Mutating a minibinder against a GrdX family protein

The binder covers a mixed surface on its target, a GrdX family protein from Bacillota. One part is a helix on which leucines lie among acidic and basic side chains. Beside it, loops and a short helical segment offer small residues, hydrophobic groups and exposed backbone. The binder is a minibinder of 64 residues.

Target sequence: MDILTVTNNSKIEDDVNVIRVSGDYRDVLIKVRDMVYIGHELISYPLNASIKMFFSPVKSILISKERGSISEHSIELIENSILKYDFTLGKRKPEYRHKDDYELLDFELYKSSLEEAHRFNFIRKGE

Starting binder sequence: GPKHFFFFDLLDQEELEKLFNAGDAEAISQYLLNAIDQVEDPEDRKRYKEVAKKMTDALRRILQ

All structures and binding outcomes described here come from computation, and none has been measured.

At the start, the binder's N-terminal loop lays F5, F6 and F8 across the target's loops and helix. Binder helix 1 meets target residues A49 to M53, and helix 3 runs along the target from H98 to R119. Each trial mutates the running best, initially the starting design, and is compared with it. Mutations are carried forward only when the prediction improves.

Trial 1 combines F6->K and K54->L, and computed binding goes down. Binder F6 had rested against target L109 and S112, while K54 in helix 3 formed a salt bridge with target E108. The variant cannot be placed reliably on the target. Putting a charge beside a leucine and removing a charge pair could both be costly, but their effects cannot be separated.

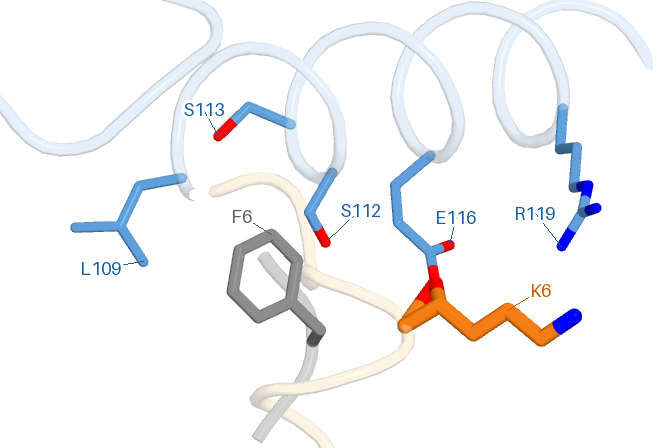
Binder F6->K near target L109, S112 and E116, with the old side chain gray, the new one orange and target residues blue. These views use one predicted model apiece and draw its polar contacts as dashes; a bond that most other predictions lack is treated as absent in the text.

Trial 2 makes R61->L and L63->D at the end of helix 3, and predicted binding is weaker. Binder D63 turns a packing contact with target K52 into a salt bridge. Leucine at 61, however, gives up arginine's salt bridge with target D101, and the backbone hydrogen bond to target H98 goes too. The binder shifts, and the new charge pair apparently fails to cover the losses.

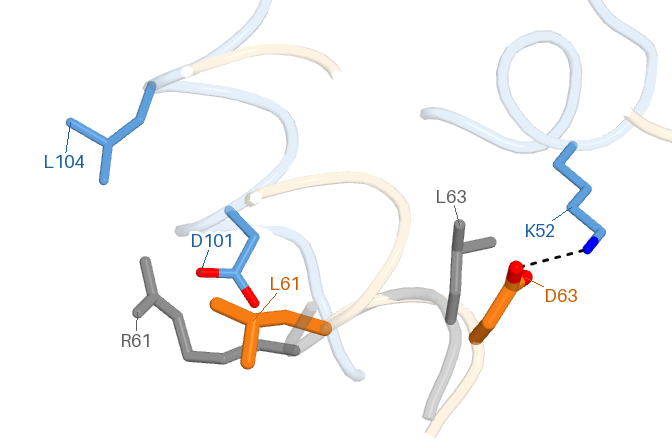
Binder R61->L and L63->D with target K52, D101 and L104.

In trial 3, L16->F in helix 1 is predicted to diminish binding. The leucine only grazes target A49, whereas the larger ring packs against it. Elsewhere, binder F8 leaves target L109 and binder R61 loses its backbone hydrogen bond to target H98. Making room for the ring may disturb contacts worth more than the one gained.

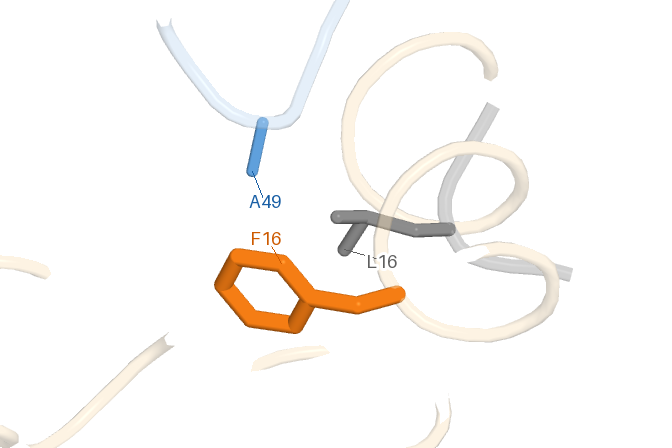
Binder L16->F beside target A49.

Trial 4 introduces F5->G in the N-terminal loop, and computed binding is about the same. The ring had contacted target I43, S44, S113, E116 and A117, while glycine merely brushes S113. The contacts do not explain why so much packing is dispensable. The starting design remains the running best.

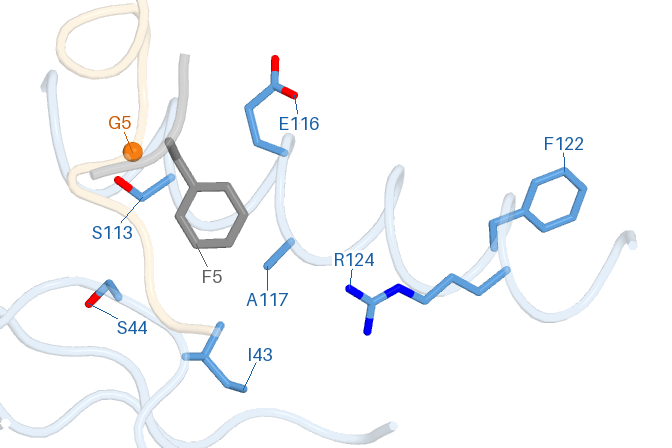
Binder F5->G with target I43, S44, S113, E116 and A117.

With I62->H in trial 5, the binder is less likely to bind, by the model. This helix 3 isoleucine had nestled among target H98, D101, Y102 and L105, and no dependable arrangement emerges for the variant. A flat, polar imidazole is probably a poor substitute for a branched hydrocarbon there.

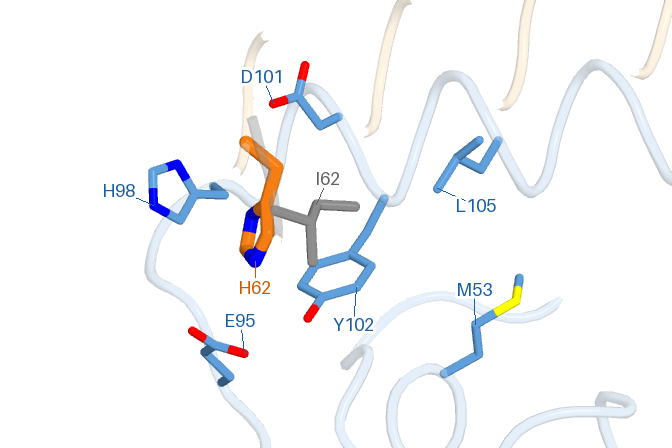
Binder I62->H among target H98, D101, Y102 and L105.

Trial 6 pairs L16->R with F20->M in helix 1, and predicted binding weakens. The arginine hardly reaches target Y45 and A49. Binder F20 had covered target S50, K52 and M53, but methionine lies against A49 and S50 as the binder shifts. Losing the broad aromatic face may be the cost, although the arginine could contribute.

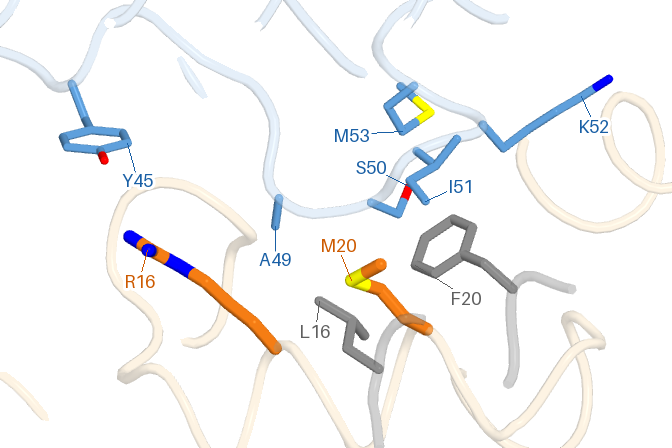
Binder L16->R and F20->M with target Y45 and A49 to M53.

Trial 7 makes F20->H and D41->N, and computed binding falls. Histidine packs against target S50 and hydrogen bonds to it, but lacks phenylalanine's contacts with target K52 and M53. Binder position 41, in a loop, has no lasting target contact before or after. The likelier cause is therefore the loss of hydrophobic coverage at position 20.

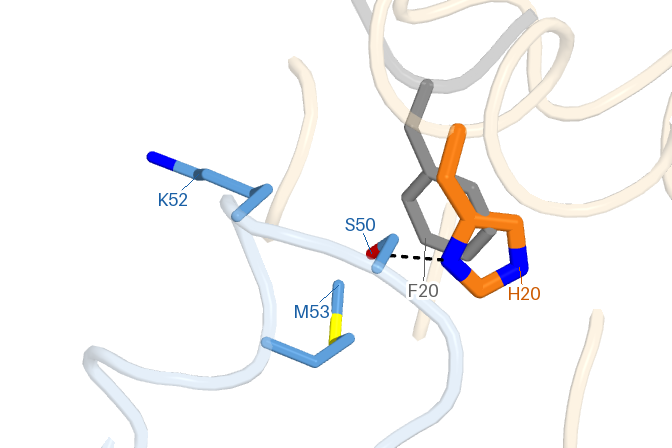
Binder F20->H near target S50, K52 and M53.

Trial 8 places V51->S in helix 3, and computed binding goes up sharply. Valine had only skimmed target E108 and S112, whereas serine hydrogen bonds to E108. A small hydroxyl group plausibly suits this carboxylate better than a branched hydrocarbon does. The binder also resettles, bringing its F6 against target I43, S44 and A117, so part of the gain may arise far from the mutation. Binder A58 leaves target L105 and binder R61 loses its bond to target H98, yet this design becomes the running best.

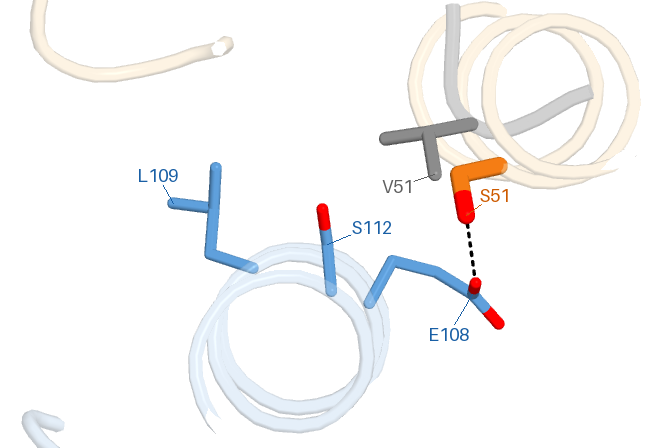
Binder V51->S with target E108, L109 and S112.

In trial 9, Q13->M and R47->E make predicted binding much weaker. Methionine in helix 1 packs against target A49, which glutamine only grazes in the running best, but nearby binder E17 loses its hydrogen bond to the backbone of target I51. In helix 3, R47 had formed a salt bridge with target E115, despite lying near target R119. Glutamate replaces that bridge with a likely repulsion. Either mutation could account for the decline.

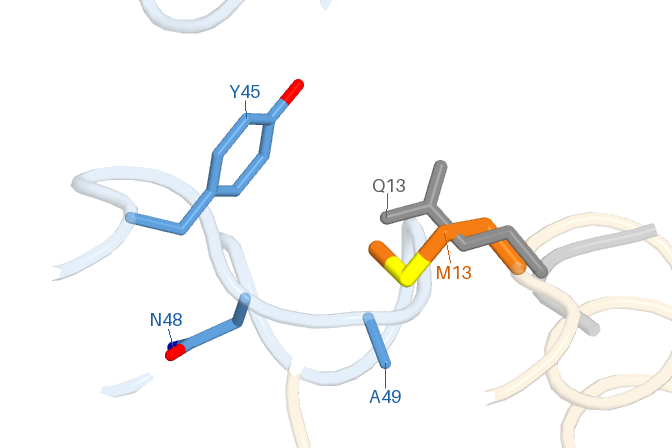
Binder Q13->M near target Y45, N48 and A49.

Trial 10 combines F6->L and L16->K, and computed binding drops steeply. Binder F6 had spanned target I43, S44, S113, E116 and A117, while leucine makes only glancing contact with S112. The binder shifts, its F7 loses a backbone hydrogen bond to target E116, and its F8 leaves target L109 and S112. Position 16 stays marginal to target A49, which points to the missing ring as the main cause without proving it.

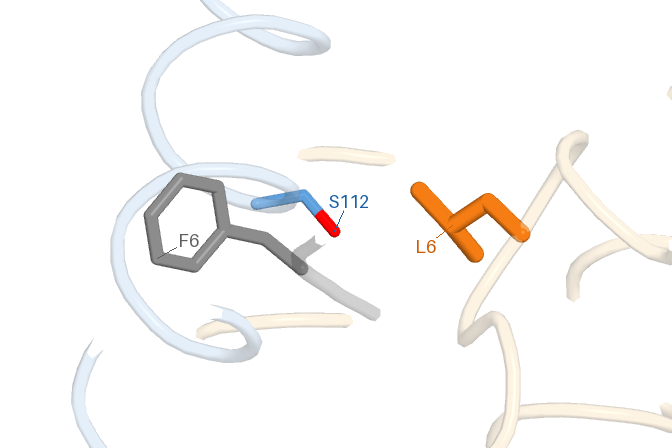
Binder F6->L beside target S112, with the old binder laid onto the new pose.

Trial 11 makes D9->G and I62->E, leaving the binder far less likely to bind, by the model. Loop residue D9 had scarcely met target Y45, while binder I62 packed against target H98, D101 and Y102. The variant's placement is uncertain. Glutamate would bring a negative charge toward target D101, and glycine might also loosen the binder's loop.

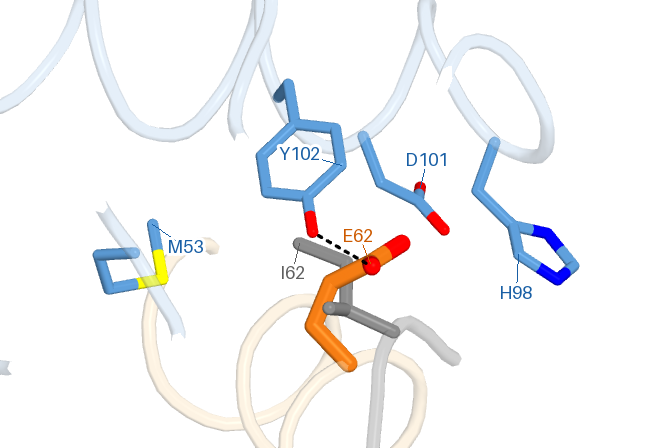
Binder I62->E with target M53, H98, D101 and Y102.

In trial 12, F5->P is predicted to diminish binding. Binder F5 by now only brushes target I43, and proline makes no lasting contact. The losses appear next door, where binder F6 leaves target S44 and S113 and binder F7 loses its backbone bond to target E116. Proline's restricted backbone may hold this version of the loop in a less suitable shape.

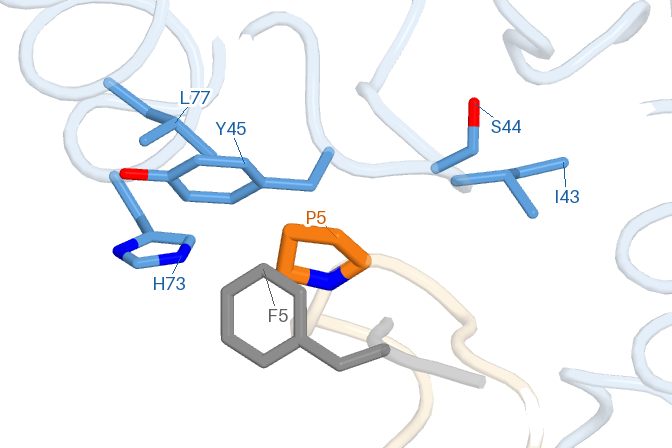
Binder F5->P near target I43, S44 and Y45.

Trial 13 joins F6->E with I62->V, and predicted binding is far weaker. Glutamate forms a salt bridge with target R119, but gives up the ring's packing and sits near the like charge of target E116. The binder shifts, and its F7 and F8 lose contacts too. Valine keeps isoleucine's partners, target H98, D101 and Y102, so position 6 is the more probable source of the loss.

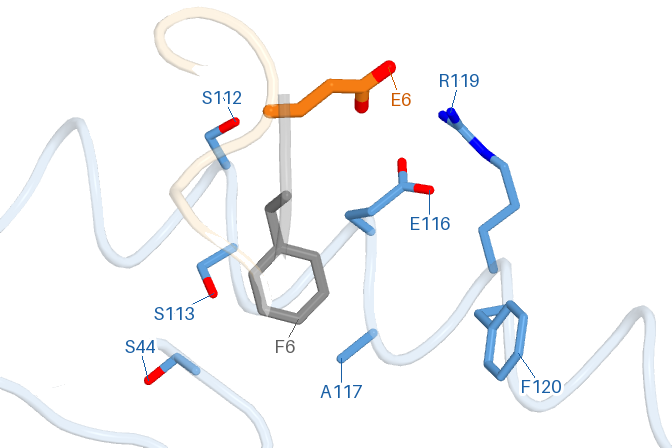
Binder F6->E with target S44, E116, A117 and R119.

Trial 14 introduces F6->H and I62->H, and computed binding goes down a long way. The mutations replace hydrophobic side chains at opposite ends of the interface, one by target I43 and A117 and the other by target Y102. There is no trustworthy structure from which to read new contacts. Since I62->H was already unfavorable alone, the cost of histidine at position 6 remains unresolved.

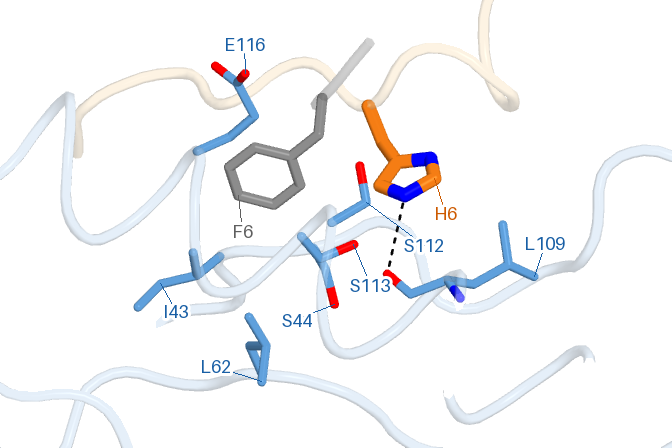
Binder F6->H among target I43, S44, L62, S113 and E116.

In trial 15, S51->D is predicted to diminish binding greatly. Serine's hydrogen bond to target E108 gives way to two neighboring carboxylates, and binder K54 loses its salt bridge with the same glutamate. Polarity alone therefore seems insufficient at position 51. Serine can donate a hydrogen bond to the target's acid, while valine's side chain cannot and aspartate probably repels it.

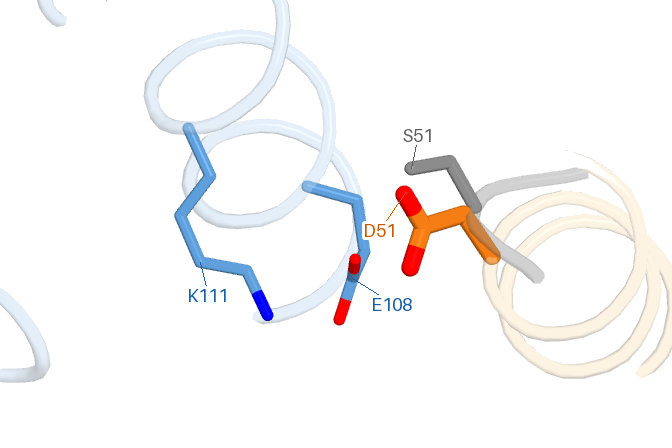
Binder S51->D near target E108 and K111.

Trial 16 makes G1->K and D9->E, and predicted binding is stronger. Binder position 1 has no stable target contact in either form. At position 9, aspartate had hardly reached target Y45, whereas glutamate, one methylene longer, packs against target S44 and Y45 and hydrogen bonds to the Y45 backbone. The added reach is a plausible explanation, though neither mutation is tested alone. Both are carried forward with S51 in the new running best.

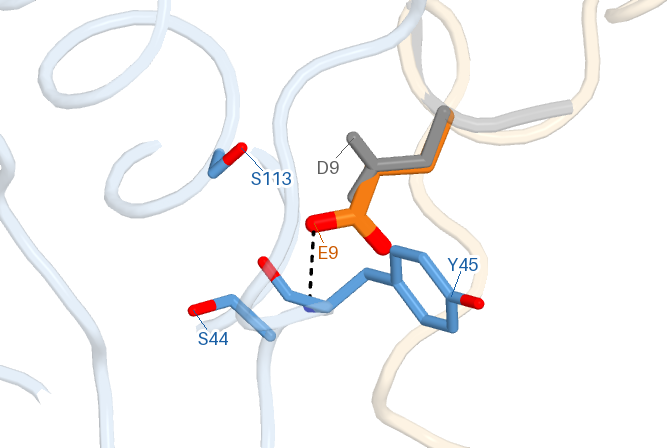
Binder D9->E with target S44, Y45 and S113.

Trial 17 applies F5->P to this running best, and computed binding is essentially unchanged. Phenylalanine here has no persistent target contact, and proline just grazes target E116. Binder Q13 leaves target A49 and binder D41 loses a salt bridge with target R119, but F6 and F7 keep the contacts that suffered in trial 12. Perhaps E9 now steadies the binder's loop. The proline is not kept.

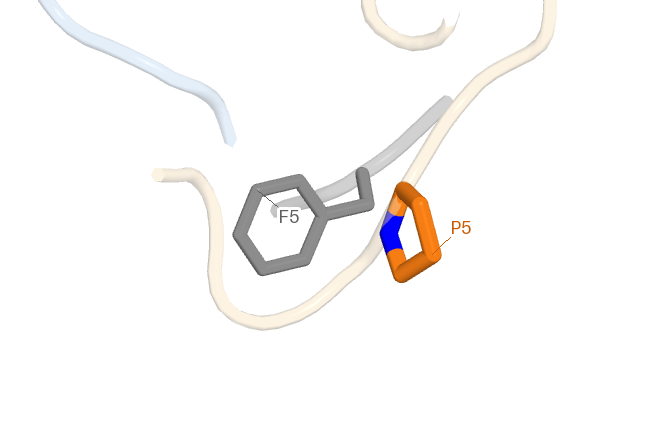
Binder F5->P, with no target residue close enough to be drawn.

Trial 18 pairs E17->A with L59->Y, and the binder is much less likely to bind, by the model. In helix 1, E17 had packed against target S50 and I51 and hydrogen bonded to the I51 backbone, and alanine loses all of this. Tyrosine in helix 3 lies against target L105, as leucine did. The lost glutamate is the more evident explanation, although tyrosine's bulk may matter too.

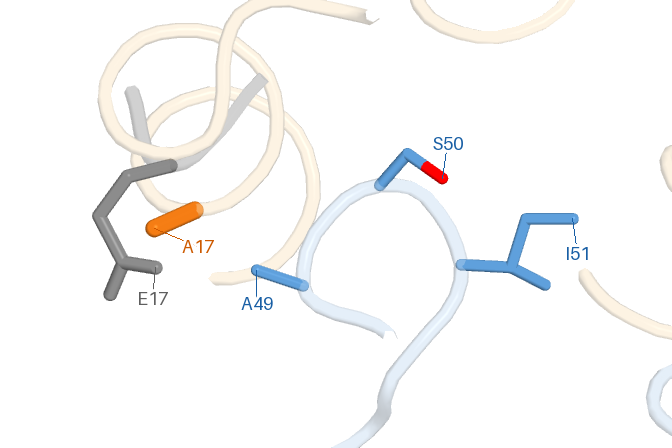
Binder E17->A near target A49, S50 and I51.

Trial 19 makes F7->S and Q13->M, and computed binding falls markedly. Binder position 7 loses its backbone hydrogen bond to target E116, and methionine only skims target A49, where glutamine had packed. As the binder shifts, its F6 moves from target I43, S44 and E116 to L109. Serine has the same backbone groups as phenylalanine, so the F7 ring may help shape the loop. However, Q13->M also accompanied the large decline in trial 9 and may share the blame.

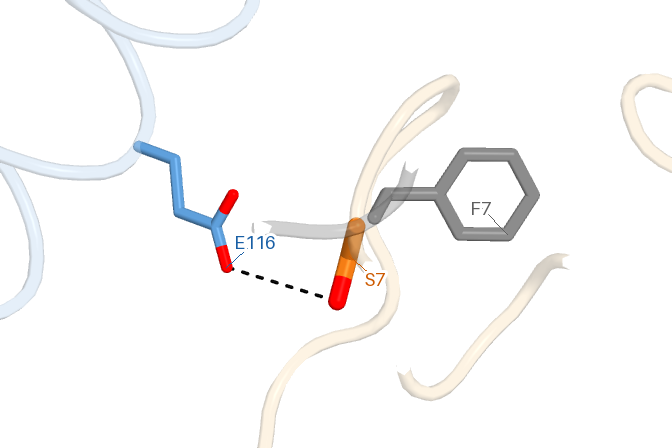
Binder F7->S beside target E116.

The best design overall is that of trial 16, carrying G1->K, D9->E and V51->S. Its predicted binding is far stronger than that of the starting design, and its interface is modelled with confidence.

Final binder sequence: KPKHFFFFELLDQEELEKLFNAGDAEAISQYLLNAIDQVEDPEDRKRYKESAKKMTDALRRILQ

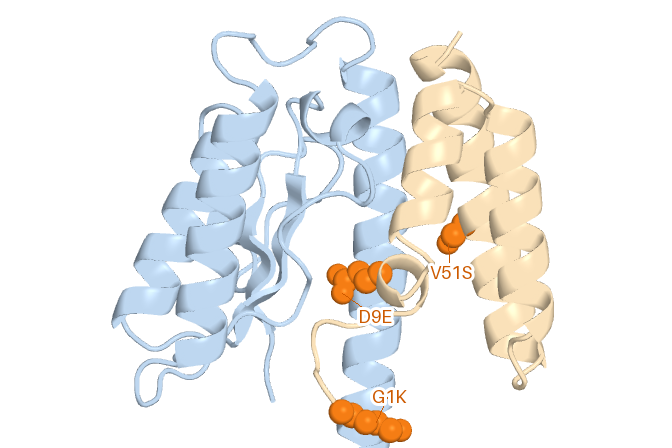
The whole final complex, with the target pale blue, the binder pale orange and the side chains that differ from the start as orange spheres.

Against this target, the predictions favor a binder loop that sets phenylalanine at position 6 against target I43, S44, L62, S113, E116 and A117. Beside it, the backbone of binder F7 bonds to target E116, binder F8 covers target L109 and S112, and a glutamate at position 9 reaches the backbone of target Y45. In helix 1, they favor glutamate at 17 for the backbone of target I51 and phenylalanine at 20 over target S50 and M53.

In helix 3, the clearest preferences, each supported by a single mutation, are a small hydrogen bond donor at 51 facing target E108 and a branched hydrophobic residue at 62 beside target H98 and Y102. Around them, binder M55 and L59 cover target L105, while binder D44, K54 and R61 pair with target R119, E108 and D101, respectively.

The predictions disfavor an acid facing target E108 and an aromatic ring at binder position 16. Paired mutations suggest also avoiding acids beside target D101, E115 or E116, and any replacement of the binder's rings at 6 and 20. Binder position 5 appears to need no large side chain, provided the residue there leaves the rest of the loop seated on the target.